Scientist: The target is a PqqD family protein from Enterobacterales: MNEKFFFISEDVKWKEVNESIIIDPDYALNSTAAFVFKRITDGLSNLQIADALSMEFDADISVITADLEDLLQDMQEEKIIKEATQRN

The starting minibinder has 65 residues: QEEEERRRRWRRRHIYRFRGGEVVVIVGEEEEDEEELLLQTLIYRALVETKDLDEAIEIALAALQ

Where do they meet?

Colleague: Structures and binding changes alike are computed here, not measured. The binder's loop from Arg7 to His14 crosses a mixed acidic and hydrophobic surface, its first strand pairs with target Asp26 and Ala28, and its helices cover target Val17 and Ile22.

Scientist: How should the mutant with binder swaps Arg13Val and Glu36Gln rank?

Colleague: About level with the start, which remains our reference, the best design so far. Loop residue 13 trades a salt bridge to target Asp74 for a backbone hydrogen bond to Asn30. Helix residue 36 shifts to target Ser20.

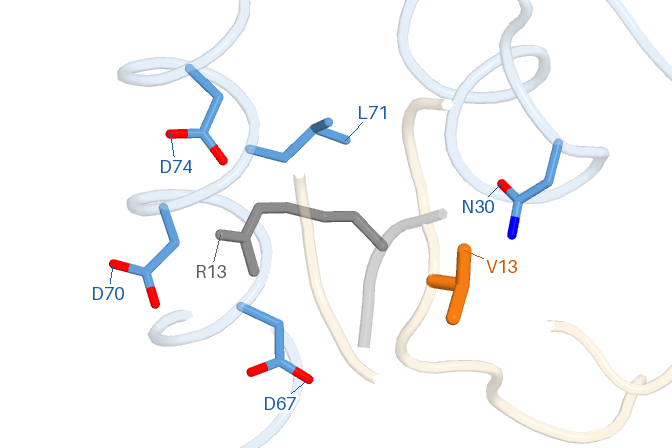
Arg13Val near target Asn30 and Asp74, with the old side chain gray, the new orange and target residues blue. These views use one predicted model apiece and draw its polar contacts as dashes; the discussion ignores those that don't recur across predictions.

Scientist: Do Arg8Ser and Ile43Phe improve binding?

Colleague: No, predicted binding worsens. Arg8 formed a salt bridge with target Glu56, and helical Ile43 rested against target Val17 and Ile22. Lost charge or added bulk could matter, but the mutant's placement is uncertain.

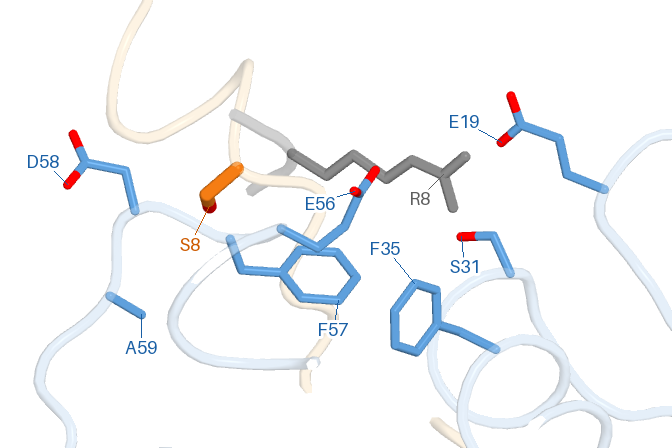
Arg8Ser near target Glu56, Phe57 and Asp58.

Scientist: How do Arg7Asn and Ile57Leu affect recognition?

Colleague: Predicted recognition suffers greatly. Arg7 touched target Asp58, while Ile57, in the second helix, met target Lys15 and Val17. Without a reliable structure, the cause is unclear.

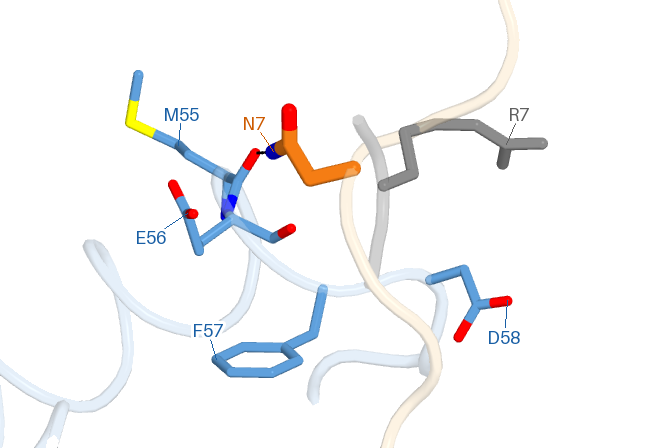
Arg7Asn near target Met55 through Asp58.

Scientist: If the reference acquires Trp10Phe and Gln40Glu, which way does binding move?

Colleague: Upward, the prediction says, and both swaps carry forward. The smaller Phe10 ring loses target Leu53 and a hydrogen bond to Asp67, but adds Val63 alongside Phe57 and Ile64. Helical Glu40 keeps the hydrogen bond to target Ser20 and touches Ile22 instead of Ala28. Either swap could be responsible.

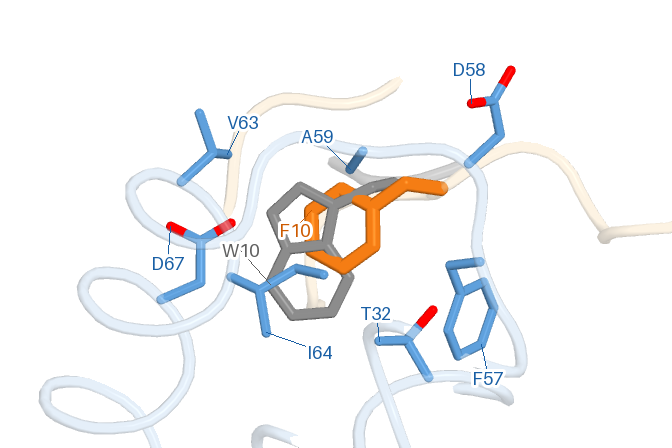
Trp10Phe near target Phe57, Val63 and Ile64.

Scientist: Does the Tyr16Thr and Glu58Ala mutant lose affinity?

Colleague: No, predicted affinity is roughly preserved, and the reference stands. Thr16 keeps the strand's backbone pairing with target Ala28, which needs no ring. Binder position 58 has no stable contact either way.

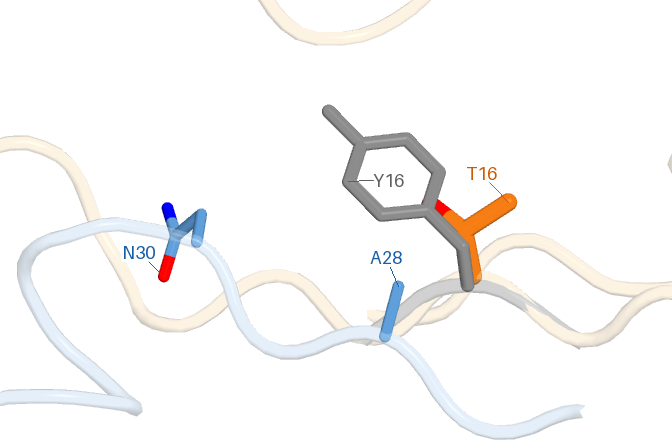
Tyr16Thr near target Ala28 and Asn30.

Scientist: What do Arg17Met and Leu39Arg do to affinity?

Colleague: They sharply reduce predicted affinity. Methionine cannot keep strand residue 17's salt bridge to target Glu78, and arginine adds charge where Leu39 grazed target Val17. Both explanations are tentative, since the mutant cannot be placed reliably.

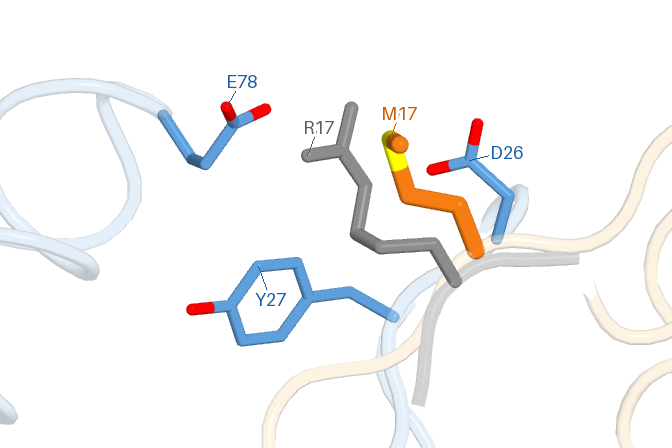
Arg17Met, overlaid on the reference pose, near target Tyr27 and Glu78.

Scientist: Where does the Phe10Val and Tyr44Trp mutant rank?

Colleague: Below the reference in predicted binding. Its structure is uncertain, but valine may underfill the patch around target Phe57, or tryptophan may crowd the first helix's contact with target Ile22 and Pro25.

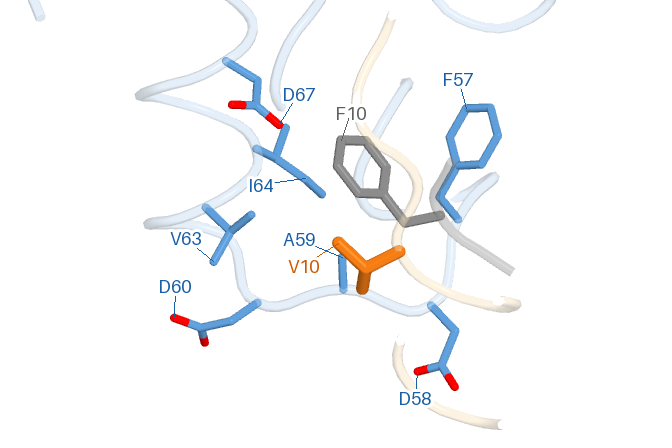
Phe10Val, overlaid on the reference pose, near target Phe57 and Ile64.

Scientist: Do Arg13Met and Glu30Gly improve binding?

Colleague: Yes, predicted binding improves greatly, making this the reference. Arg13 lay against target Asp70 and Leu71. Met13 reaches target Thr32, Ala33, Val36, Leu53 and Leu68 as well as Leu71, a largely hydrophobic pocket that plausibly suits a flexible, uncharged chain. Binder loop position 30 makes no lasting contact before or after, though glycine could contribute indirectly.

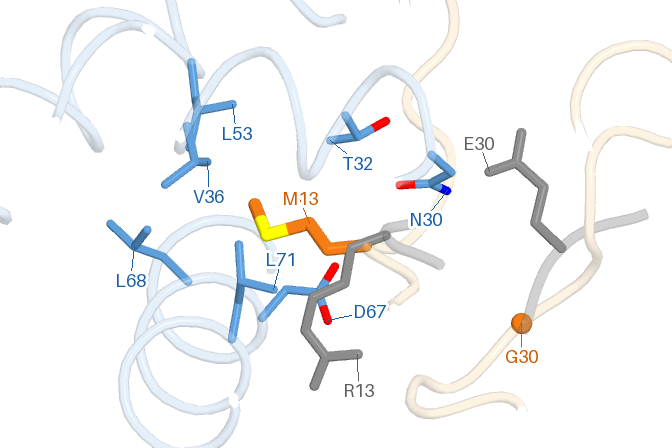
Arg13Met and Glu30Gly, with target Val36, Leu53, Leu68 and Leu71.

Scientist: What is the effect of Phe10Tyr and His14Asn on recognition?

Colleague: Modelled recognition suffers badly. Tyr10 gains a hydrogen bond to target Asp67 but loses Val63 and Ile64, perhaps because its hydroxyl displaces the ring. Asn14 keeps the contacts with target Asn30, yet may share the blame.

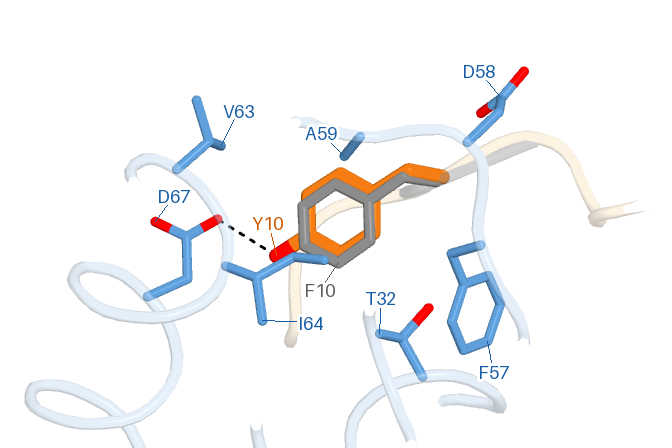
Phe10Tyr near target Val63, Ile64 and Asp67.

Scientist: Suppose the reference acquires Met13Arg and His14Trp. Where does binding go?

Colleague: Far downward, by prediction. Arg13 abandons the pocket, making only a backbone hydrogen bond to target Asn30. Trp14 reaches target Asp67, Asp70, Leu71 and Asp74, apparently without compensating.

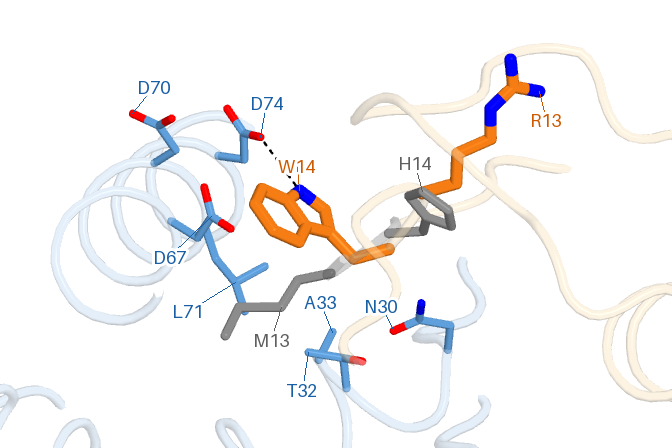
Met13Arg and His14Trp near target Asn30, Leu71 and Asp74.

Scientist: Do Arg7Leu and Leu61Phe cost affinity?

Colleague: Yes, predicted affinity falls. Leu7 still lies along target Glu56 through Asp58, but lacks arginine's hydrogen bonds to the backbone of target Ser54 and Phe57. Helix residue 61 touches target Val17 either way.

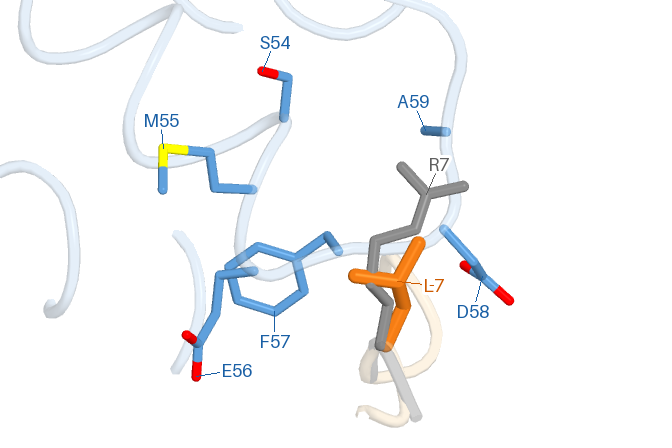
Arg7Leu near target Ser54 and Phe57.

Scientist: What happens to affinity with Arg7Asn and Arg8Ala?

Colleague: It is predicted to drop. Both shorter residues lose their hold on the target, including Arg8's salt bridges to target Glu19 and Glu56. This acidic edge seems to favor long, positive side chains.

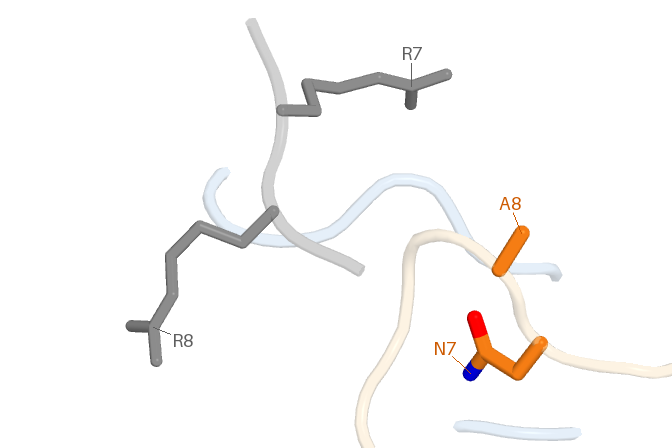
Arg7Asn and Arg8Ala, with the old binder overlaid on the new pose and no target residue close enough to draw.

Scientist: How does the Arg9Ile and Met13Ile mutant rank?

Colleague: Far below the reference in predicted binding. Ile9 settles against target Phe57, which Arg9 only brushed, but Ile13 retains just target Ala33 and Leu71. Hydrophobicity alone seems insufficient, as the branched chain lacks methionine's reach.

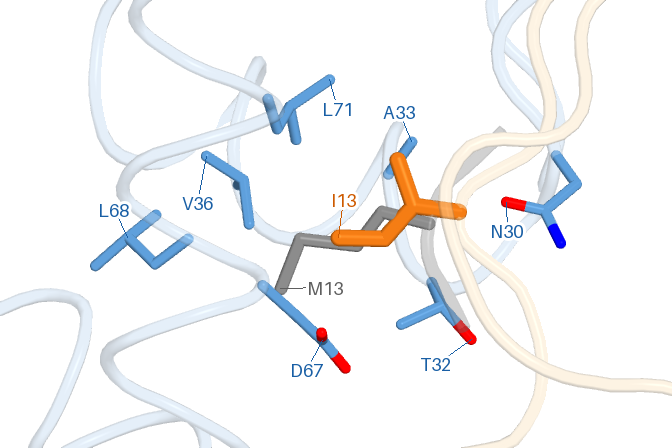
Met13Ile near target Ala33, Val36 and Leu71.

Scientist: Is binding improved by Arg7Phe and Arg11Glu?

Colleague: No, it is predicted to worsen. Phe7 preserves the packing but loses the hydrogen bonds to target Ser54 and Phe57. Glu11 keeps the backbone bond to target Thr32, though its charge may suit this acidic target poorly.

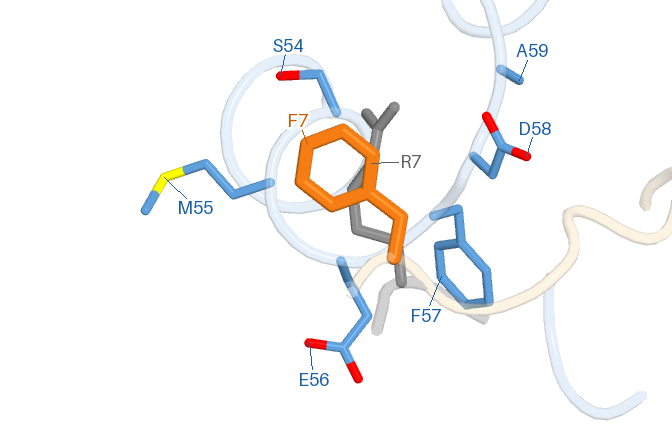
Arg7Phe near target Ser54 through Ala59.

Scientist: How does recognition respond to His14Trp and Tyr16Thr?

Colleague: It suffers severely in the prediction, with no dependable structure. His14 and Tyr16 paired with the backbone of target Asn30 and Ala28, respectively. Tyr16Thr was tolerated earlier, which casts suspicion on tryptophan, although the reference has since changed.

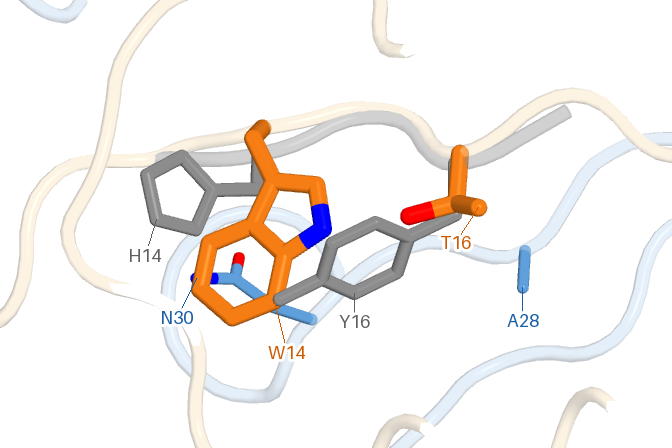
His14Trp and Tyr16Thr near target Ala28 and Asn30.

Scientist: Which way would His14Leu and Glu36Asn move binding?

Colleague: Steeply downward, as computed. Leu14 keeps the contacts with target Asn30, while the shorter Asn36 loses glutamate's hydrogen bonds to target Ser31. Binder Tyr16 also loses packing, so the damage may be spread out.

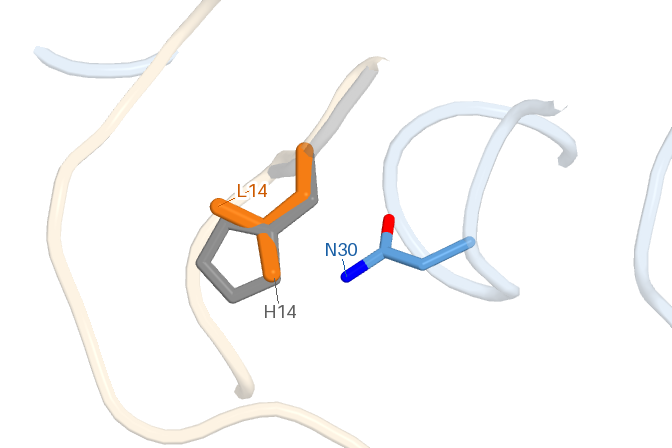
His14Leu beside target Asn30.

Scientist: Does the Glu40Gln and Tyr44Phe mutant lose affinity?

Colleague: No, it gains predicted affinity and becomes the reference. Gln40 gives up the hydrogen bond to target Ser20 but stays against Ile22 and Ala28. Phe44 loses the hydroxyl's bonds to the target backbone, keeps its packing and adds target Ala28. Burying less polar groups may be cheaper here, but neither swap is tested alone.

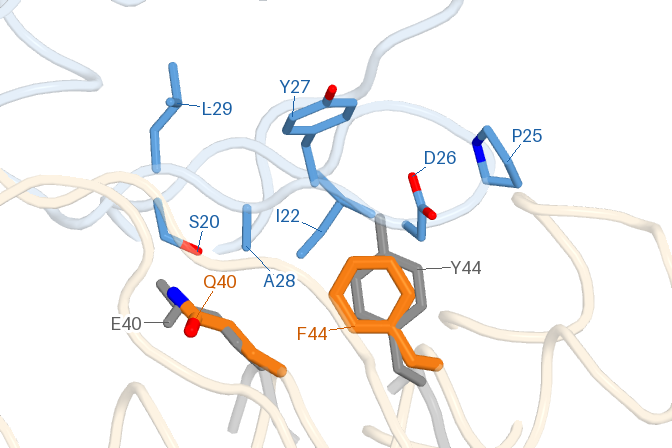
Glu40Gln and Tyr44Phe near target Ser20, Ile22, Pro25 and Ala28.

Scientist: Which design is best overall?

Colleague: That last mutant, far above the start in predicted binding: QEEEERRRRFRRMHIYRFRGGEVVVIVGEGEEDEEELLLQTLIFRALVETKDLDEAIEIALAALQ

It carries Trp10Phe, Arg13Met, Glu30Gly and Tyr44Phe, with position 40 back to glutamine.

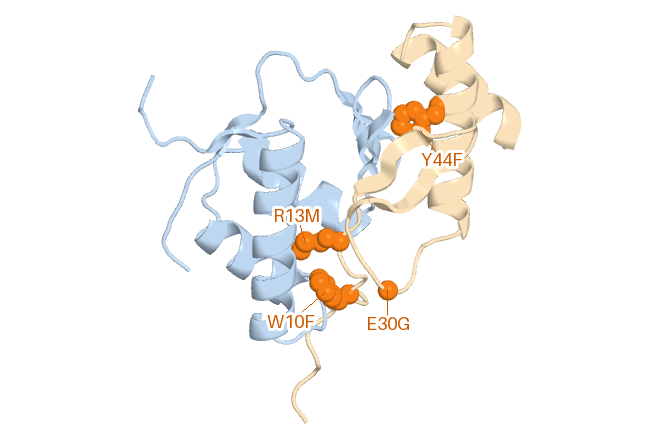
The final complex, with the target pale blue, the binder pale orange and side chains that differ from the start as orange spheres.

Scientist: So what does this target want from a binder?

Colleague: The predictions favor three hydrophobic anchors, though paired swaps make each an inference: Phe10 against target Phe57 and Ile64, a long, unbranched Met13 reaching target Val36 and Leu68, and Phe44 over target Ile22 and Pro25. Around them, they favor arginines at binder positions 7, 8 and 17, histidine at 14, glutamate at 36 and intact backbone pairing along the first strand.

They argue against charge or branching in place of Met13, a small or hydroxyl-bearing side chain at 10, bulk at 14, and stripping the loop of the arginines that grip the target's acidic edge.